# Side-chain swaps in a nanobody against a rosid PH domain-containing protein

The target is a PH domain-containing protein from rosids, possibly one domain of it: MSMSNALDFVSKGGELLKRTRKGALHWKQVSFNVNSNFQVVAKLKSKHVAGTFTKKKKCVVTGVHHDIPVWNGREKEDGGEKAYFGIITTDRVVEFECQSKGDMQMWTEGIQQMLNYCSNMI

The starting nanobody, numbered sequentially along its chain: QVQLVESGGGLVQPGGSLRLSCVASGFTSDFYGMNWFRQAPGKEREFVAGVLTGLGNTYYADSVKGRFTVSRDDAKNTVYLQMNSLKPEDTGVYYCKRGELRPNFVLWGQGTQVTVSS

In silico complex, binder last:
């Protein structure tokens, strides 16, 4: 996997299924970048069926977990192909469902490269 | 085997310009971070400017914004720091620091002296 592919992939971003603290599942448009303070920042936009209003949320990412197990209640739908990762934020770990292990690896690799830049270059 | 060499430092009057170069050799990746730092006598080394090549993002300390510009020439494996409107407080040894992202390691150059004085 090319390093430029993963960085570009997570910067352009894409749709991820997010689980809230209460267990609700919401589709989010998610992207990652490095801000001027050398922090990795996740940007999450809500998707609404009617397309009326999209709130943008940002959070500082301090780490990534790529070994998140199948979410409870998703085992029957998983078919063994979906994969999960989490981002460590100041508030909590935020977990996402990807359509494949390959997609999950692109997300986690790109985020880790950004984290490595921030931690080692300052 | 890997090496970073800074050059382009010198003595310049206030308001003058210099262009520093950081030439890399022995690296096999085209995707890295490259940051410039400086150290004045009796002070700690401080961040000046940098680039994350995979995204092309550039970063600047507040004290140099609008005066300094980072740029690259990939064919020469060189990162530049264009320093305009130089001030006496810009005086110091300027270092380039290169960070490989995978595997994750860093290397410093030897430094090049910049002196801004009338």
């Amino acid at each position: 996997m090319s390093m430029s592919n993963a960085l570009d992939f997570v910067s352009k971003g894409g749709e991820l299924l997010k689980r809230t603290r209460k267990g609700a599942l919401h589709w989010k448009q998610v992207s990652f970048n490095v801000n001027s303070n050398f922090q990795v920042v996740a940007k999450l936009k809500s998707k609404h069926v009617a397309g009326t209003f999209t709130k943008k949320k940002k959070c500082v990412v301090t780490g990534v977990h790529h070994d998140i197990p199948v979410w409870n209640g998703r085992e029957k739908e998983d078919g063994g192909e979906k994969a999960y990762f989490g981002i460590i934020t100041t508030d909590r770990v935020v977990e996402f469902e990807c359509q494949s292990k390959g997609d999950m690896q692109m997300w986690t690799e790109g985020i880790q490269q950004m984290l490595n830049y921030c931690s080692n270059m300052i | 085997q890997v090496q970073l060499v800074e050059s382009g430092g010198g003595l310049v009057q206030p308001g003058g310009s210099l262009r520093l170069s950081c030439v890399a050799s022995g690296f096999t990746s085209d995707f890295y971070g490259m940051n410039w730092f400086r150290q004045a006598p009796g002070k700690e080394r401080e961040f000046v400017a940098g680039v994350l090549t995979g995204l092309g993002n550039t970063y600047y300390a507040d004290s140099v914004k609008g005066r300094f510009t980072v740029s690259r020439d990939d064919a020469k494996n060189t990162v530049y720091l264009q320093m305009n409107s130089l001030k006496p407080e810009d005086t110091g040894v300027y270092y380039c620091k290169r960070g490989e992202l995978r595997p994750n390691f860093v290397l410093w150059g030897q430094g090049t002296q910049v002196t801004v004085s009338s």

All structures and effects on binding described here were computed, and none was measured in an experiment.

## Trial 1: L55Y + R102Y

Putting tyrosines at CDR2 position 55 and CDR3 position 102 scored far below the starting design, which remained the parent. Leu55 had rested against the target's helical Leu7 and Asp8, while Arg102 formed a salt bridge with the target's Glu109. The variant had no reliable predicted pose. Crowding by either ring or loss of the charge pair could have contributed, but the swaps cannot be judged separately.

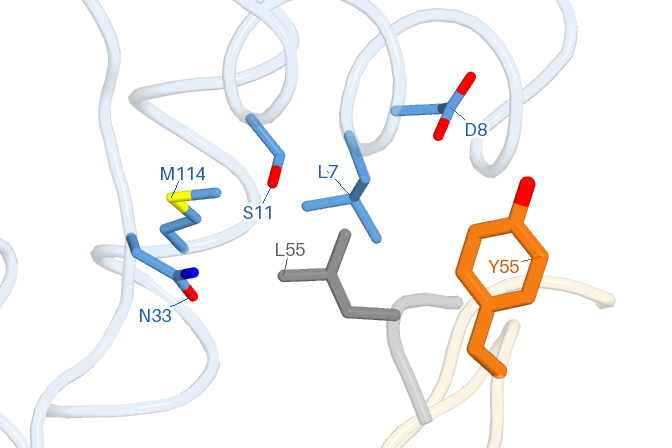
L55Y near the target's Leu7 and Asp8, with the variant laid onto the parent's pose, the old side chain gray, the new one orange and target residues blue. The close-ups each come from a single predicted structure, whose polar contacts are dashed; some don't hold up in repeat predictions, and the text doesn't count them.

## Trial 2: G50Q + R98Y

G50Q in CDR2 and R98Y in CDR3 together landed far below the parent and were dropped. Gly50 had only grazed the target's Tyr117, and Arg98 had no consistent contact with the target. The prediction could not place the variant with confidence. Glycine may leave space that glutamine would overfill, though the new tyrosine could equally have disturbed CDR3.

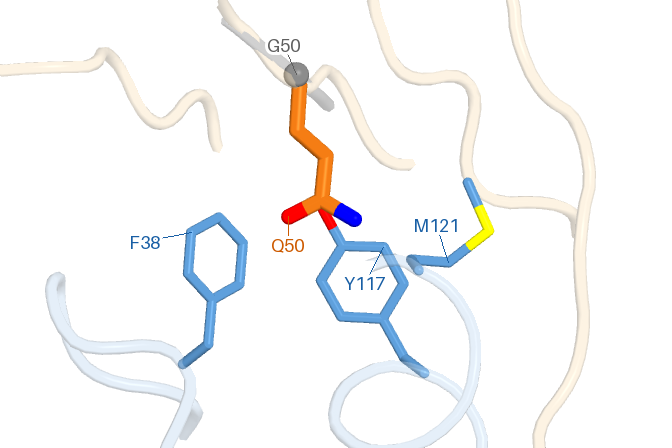
G50Q near the target's Phe38, Tyr117 and Met121, with the variant laid onto the parent's pose.

## Trial 3: F31T + P103L

With F31T in CDR1 and P103L in CDR3, the design scored far above the parent and took its place. Phe31 had leaned on the target's loop residue Ser4, whereas Thr31 packed against Leu7. The binder's Asn35 also gained packing on the target's Tyr117. Neither proline nor leucine at 103 held a lasting contact.

The smaller threonine may have let CDR1 sit closer, and removing proline may have freed the CDR3 backbone. Because the swaps came together, the credit belongs to the pair.

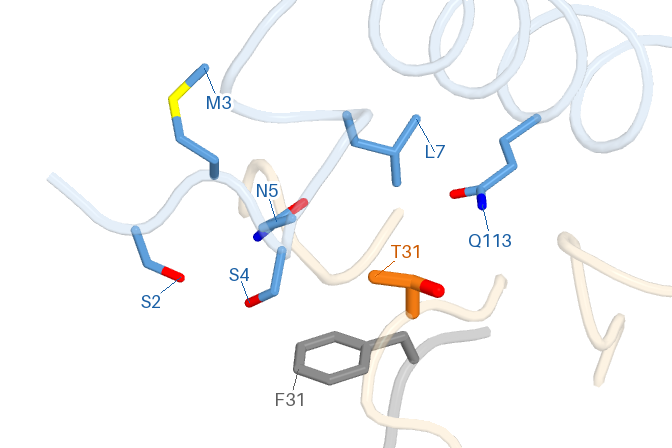
F31T beside the target's Ser4, Asn5, Leu7 and Gln113.

## Trial 4: G99I

The CDR3 swap G99I scored above the parent and was carried forward. Gly99 had just brushed the target's Asn120, but isoleucine packed against both Tyr117 and Asn120, about a turn apart on a target helix. Elsewhere in CDR3, Asn104 gained a hydrogen bond to the target's Asn120, while Leu101 lost its packing on the target's Asn116. The branched hydrocarbon probably filled space that glycine had left empty beside the aromatic ring.

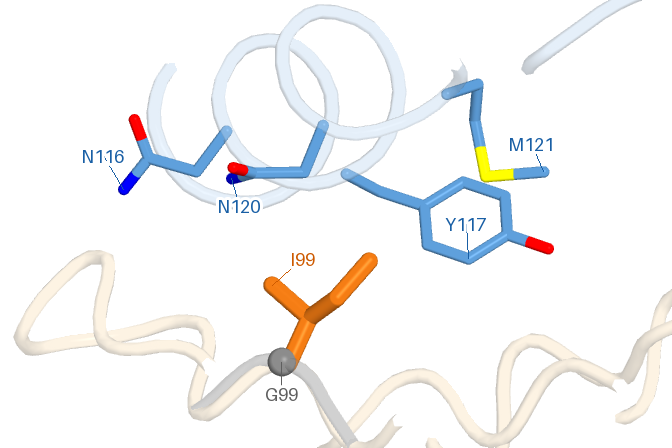
G99I against the target's Asn116, Tyr117, Asn120 and Met121.

## Trial 5: G33M + V51E

Combining G33M in CDR1 with V51E in CDR2 sent the score far below the parent's, and neither swap was kept. Both original residues had lain at the very edge of contact with the target's Tyr117, and no dependable pose emerged for the variant. Methionine may have needed more room than was available, or glutamate may have put a charge in a sheltered spot. A glancing contact need not mean there is space to fill.

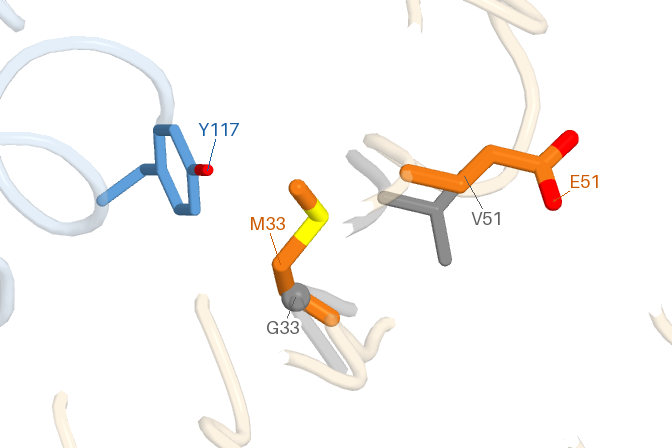
G33M and V51E near the target's Tyr117.

## Trial 6: N35R + R102S

This pair, N35R in CDR1 and R102S in CDR3, scored far below the parent and was discarded. The binder's Asn35 had hydrogen-bonded to the target's Tyr117 and packed on Tyr117 and Met121. Arginine kept that packing, reached Phe38, and bonded to the backbone of Tyr117 and Asn120. Binder position 102 traded a hydrogen bond to the target's Met3 backbone for packing on Met3 and a bond to Glu109.

Framework Phe37 and CDR2 Val51 also gained contacts, so the contacts alone do not explain the drop. One possibility is the cost of burying arginine's charge among largely nonpolar side chains.

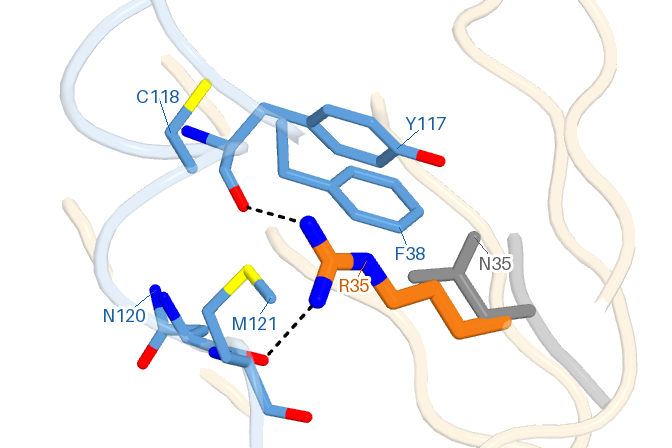
N35R among the target's Phe38, Tyr117, Asn120 and Met121.

## Trial 7: Y59R

On its own, Y59R in CDR2 scored below the parent, so tyrosine stayed. Tyr59 had hydrogen-bonded to the backbone of the target's strand residue Val34 and packed across Val34, Ser36, Phe38 and Tyr117. Arginine retained the bond and the packing on Val34 and Phe38, but lost Ser36 and Tyr117.

The binder's Asn35 also stopped packing on the target's Tyr117, and new contacts with the target's Met114 and Met121 did not compensate. A broad ring seems to span this strand and helix better than a flexible, charged chain.

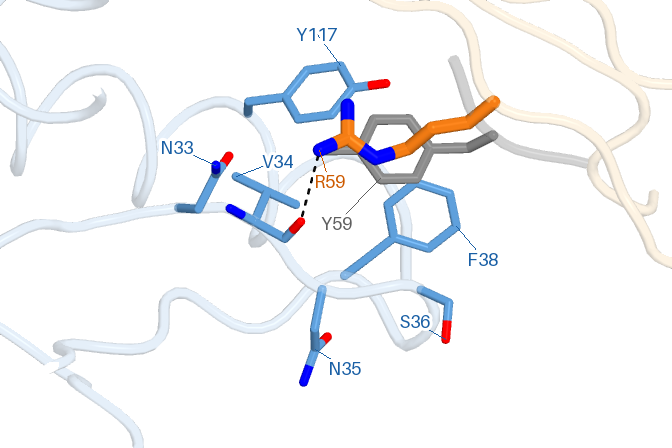
Y59R beside the target's Val34, Ser36, Phe38 and Tyr117.

## Trial 8: N57K

N57K, also in CDR2, came out about level with the parent and was not adopted. Asn57 had hydrogen-bonded to the target's strand residue Asn33. Lysine did likewise and added a bond to the neighboring Val34 backbone, while the binder's Phe37 and Leu55 picked up the target's Met121 and Met114, respectively. Either polar side chain appeared adequate, perhaps because an extra hydrogen bond gains little where water can supply one.

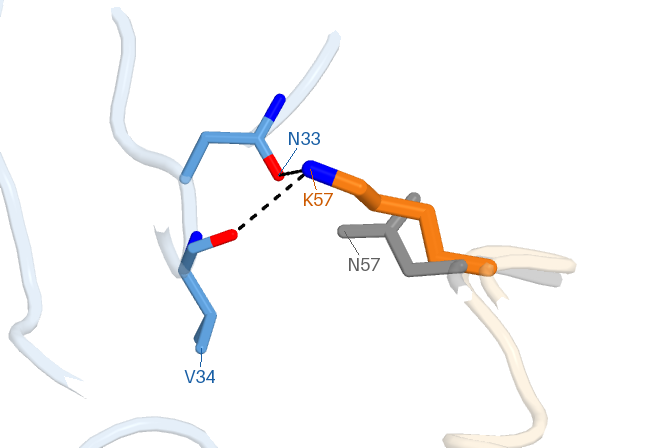
N57K next to the target's Asn33 and Val34.

## Trial 9: I99L

Exchanging CDR3 Ile99 for leucine gave a score below the parent's, and isoleucine was retained. Both residues packed on the target's Tyr117 and Asn120, so the contact partners offer no explanation. These isomers differ in where they branch, and isoleucine's branch next to the backbone may fit the helix surface more closely or hold the loop more firmly.

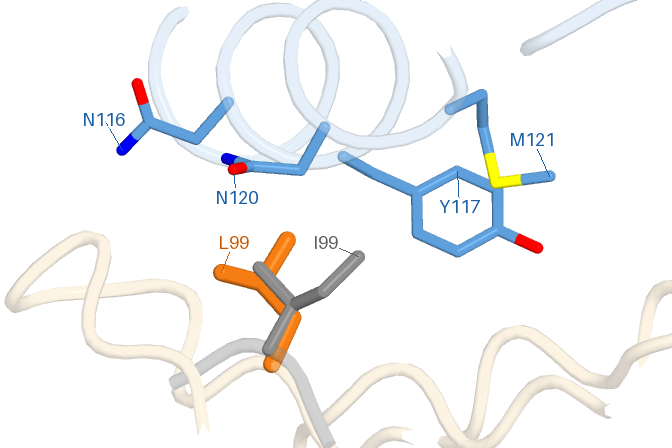
I99L facing the target's Tyr117 and Asn120.

## Trial 10: L55T

The CDR2 swap L55T left the score essentially unchanged, and the parent stood. Threonine packed on the target's Leu7 just as leucine had. Meanwhile, the binder's Phe37 gained contact with the target's Met121, and its Tyr59 lost contact with the target's Ser36. Threonine's methyl group may provide enough nonpolar surface here, suggesting that leucine's full length was unnecessary.

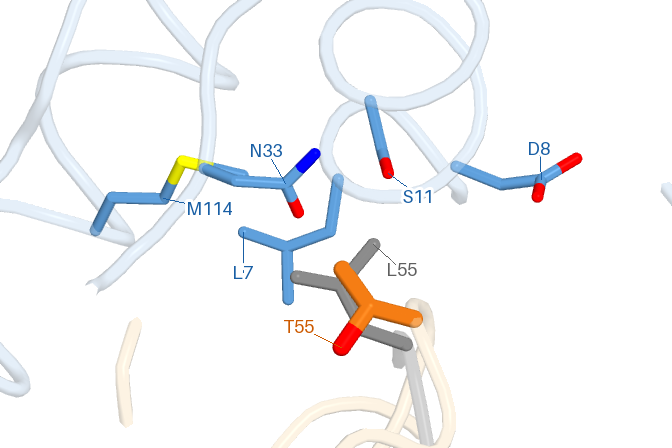
L55T near the target's Leu7, Asp8 and Ser11.

## Trial 11: T53V + L55I

Together, the CDR2 swaps T53V and L55I scored above the parent, and this variant became the new one. Thr53 had made no persistent contact, while valine, similar in shape but without the hydroxyl, lightly touched the target's Leu7. Ile55 packed on the target's Leu7 and Asp8, where leucine in the parent had engaged only Leu7. The pair may have offered this helix a snugger nonpolar surface, though neither swap was tested alone.

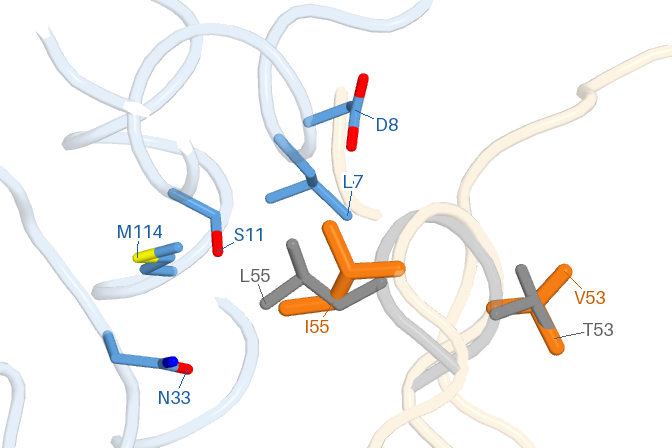
L55I and T53V by the target's Leu7, Asp8 and Ser11.

## Trial 12: Y59R + N104Y

Pairing Y59R in CDR2 with N104Y in CDR3 put the design far below the parent, and both were set aside. Arg59 again lost tyrosine's packing on the target's Ser36 and Tyr117, although it bonded to the backbone of the target's Val34 and Asn35. Tyr104 still packed on the target's Asn116 but lacked asparagine's hydrogen bonds to Asn116 and Asn120.

New contacts from the binder's Phe37 and Lys97 to the target's Ile122 did not rescue it. Since Y59R alone had cost less, on an earlier parent, losing the Asn104 bonds plausibly added to the damage.

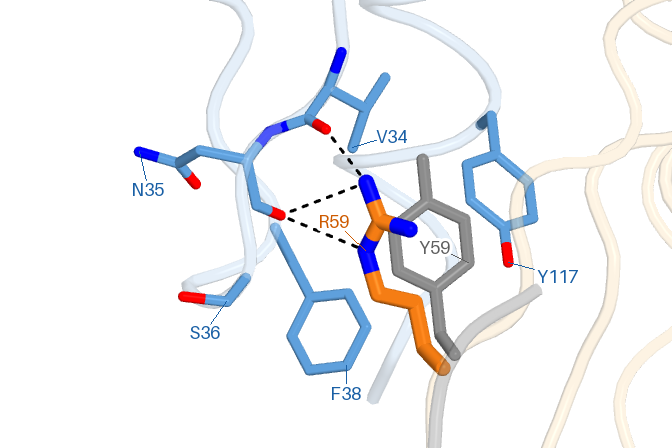
Y59R alongside the target's Val34, Asn35, Ser36, Phe38 and Tyr117.

## Trial 13: G54S + I55L

G54S and I55L in CDR2 scored on a par with the parent, which was kept. Gly54 had bonded through its backbone to the target's Asn5, and serine hydrogen-bonded to both Asn5 and Asp8. Leu55 preserved isoleucine's packing on the target's Leu7 and Asp8 and extended to Ser11. The added contacts brought no net predicted benefit, either because they mattered little or because the swaps offset each other.

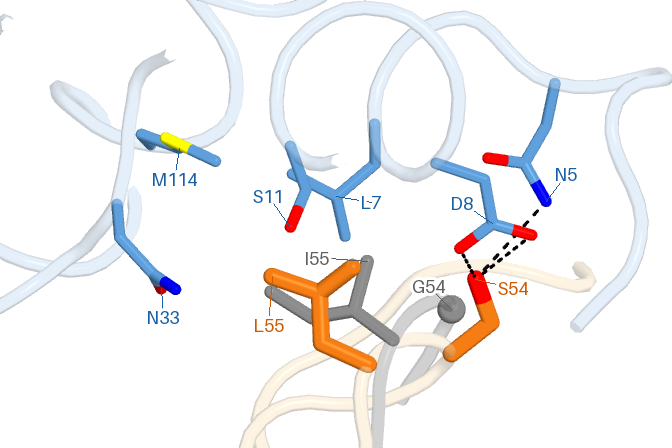
I55L and G54S near the target's Asn5, Leu7, Asp8 and Ser11.

## Trial 14: T31D + G50R

The variant carrying T31D in CDR1 and G50R in CDR2 fell far below the parent and went no further. Thr31 had packed on the target's Asn5 and Leu7 and hydrogen-bonded to Gln113, while Gly50 skimmed Tyr117. The variant's pose was too uncertain to read new contacts from.

Aspartate lacks threonine's methyl group and could sit poorly beside a leucine. This was also another steep drop involving a larger residue at binder position 50, which hints at crowding, although each came with a second swap.

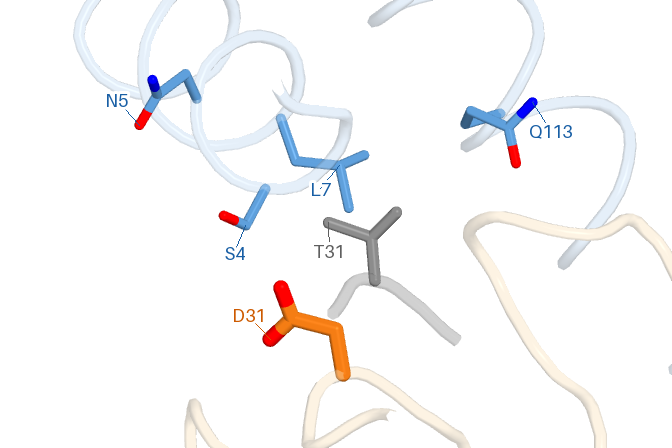
T31D near the target's Ser4, Asn5, Leu7 and Gln113.

## Trial 15: R102K

Lysine in place of CDR3 Arg102 made no real difference to the score, so the parent carried on. Arginine had formed a salt bridge with the target's Glu109, whereas lysine only grazed Glu109 and Gln113. The positive charge remained, but the close pairing was apparently dispensable, as exposed salt bridges often are.

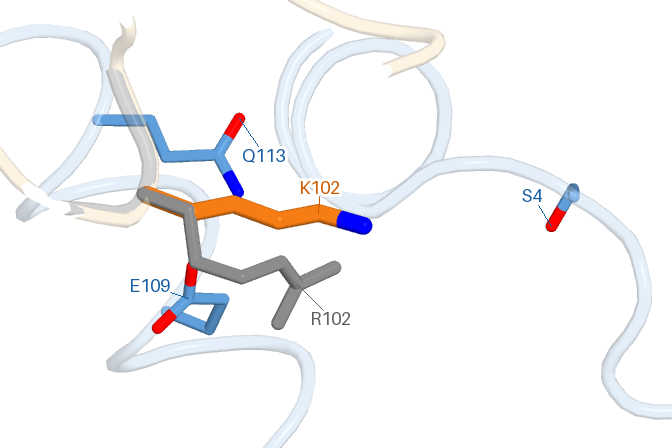
R102K near the target's Glu109 and Gln113.

## Trial 16: L101V + R102N

The CDR3 swaps L101V and R102N roughly tied with the parent and were not taken forward. Val101 kept leucine's packing on the target's Gln113 and Tyr117 and its backbone bond to Asn116, but no longer packed on Asn116. Asn102 replaced the salt bridge to the target's Glu109 with a hydrogen bond to Gln113, which lost its bond to the binder's Thr31.

Position 102 therefore seemed not to need a positive charge. That makes lost charge an unlikely sole cause of the drops in trials 1 and 6.

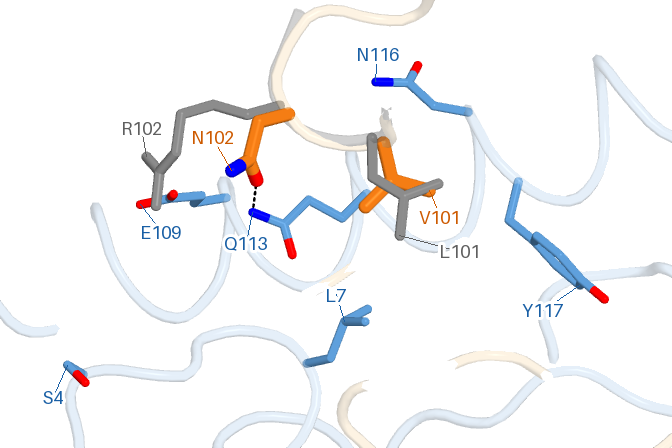
L101V and R102N along the target's Glu109, Gln113, Asn116 and Tyr117.

## Trial 17: L52I

With L52I in CDR2, the score stayed about where it was, and the parent was retained. Leu52 had packed on the target's Leu7, Val34 and Tyr117, while isoleucine held only Val34 and Tyr117. The binder's Tyr59 gained packing on the target's Asn35, and its Arg102 lost the salt bridge to the target's Glu109. This nonpolar patch appeared to accept either isomer.

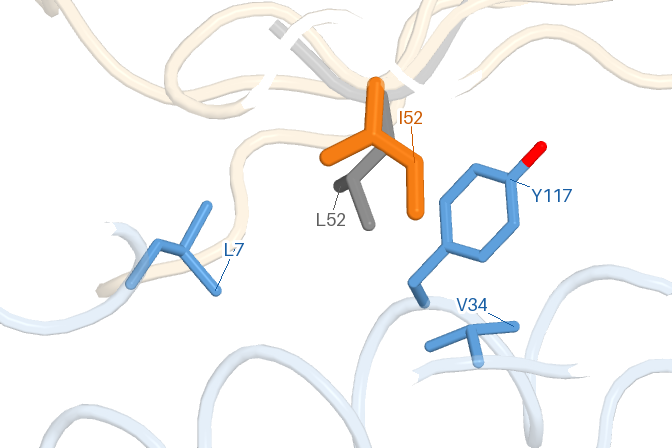
L52I among the target's Leu7, Val34 and Tyr117.

## The resulting design

The best design came from trial 11 and carried F31T + T53V + L55I + G99I + P103L. It scored far above the start, with a confidently predicted interface.

Its sequence: QVQLVESGGGLVQPGGSLRLSCVASGFTSDTYGMNWFRQAPGKEREFVAGVLVGIGNTYYADSVKGRFTVSRDDAKNTVYLQMNSLKPEDTGVYYCKRIELRLNFVLWGQGTQVTVSS

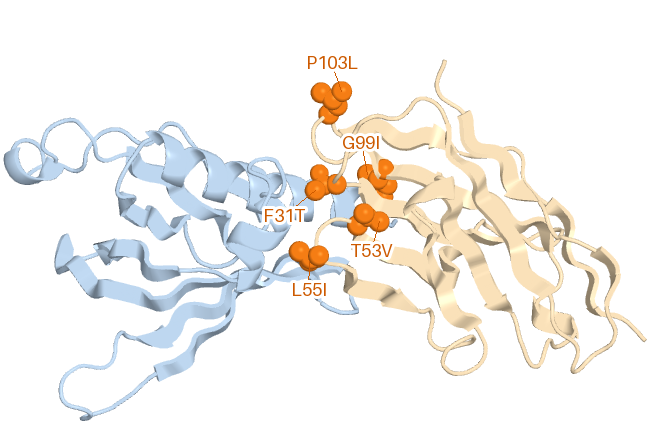
The whole final complex, with the target pale blue, the binder pale orange and side chains that differ from the start as orange spheres.

## What this target wants from a binder

The predictions favor a close, largely nonpolar fit around the target's Tyr117, which was contacted by the binder's Asn35, Leu52, Tyr59, Ile99 and Leu101. The clearest preferences were isoleucine over glycine or leucine at 99, and tyrosine over arginine at 59. Leucine and isoleucine both served at 52, and valine was tolerated at 101 alongside R102N.

Near the target's Leu7, the predictions favor modest side chains with some nonpolar surface: Thr31, which arrived with Leu103, and the Val53 and Ile55 pair. On the other flank, the binder's Phe47 covered the target's Phe38 and Met121, while Lys97, Asn104 and Val106 engaged the target's Asn120. Asparagine looks worth keeping at 104 for its hydrogen bonds. Positions 57 and 102 accepted different polar residues, and the salt bridge to the target's Glu109 seemed optional.

The predictions argue against bulk or charge at binder positions 33, 35, 50 and 51, all close to the target's Tyr117, and against the pair of tyrosines at 55 and 102. Those warnings rest on combined swaps, so the individual culprits remain uncertain. Extra contacts alone were a poor guide, and the computed ranking seemed to reward side chains that suited the shape and chemistry of their site.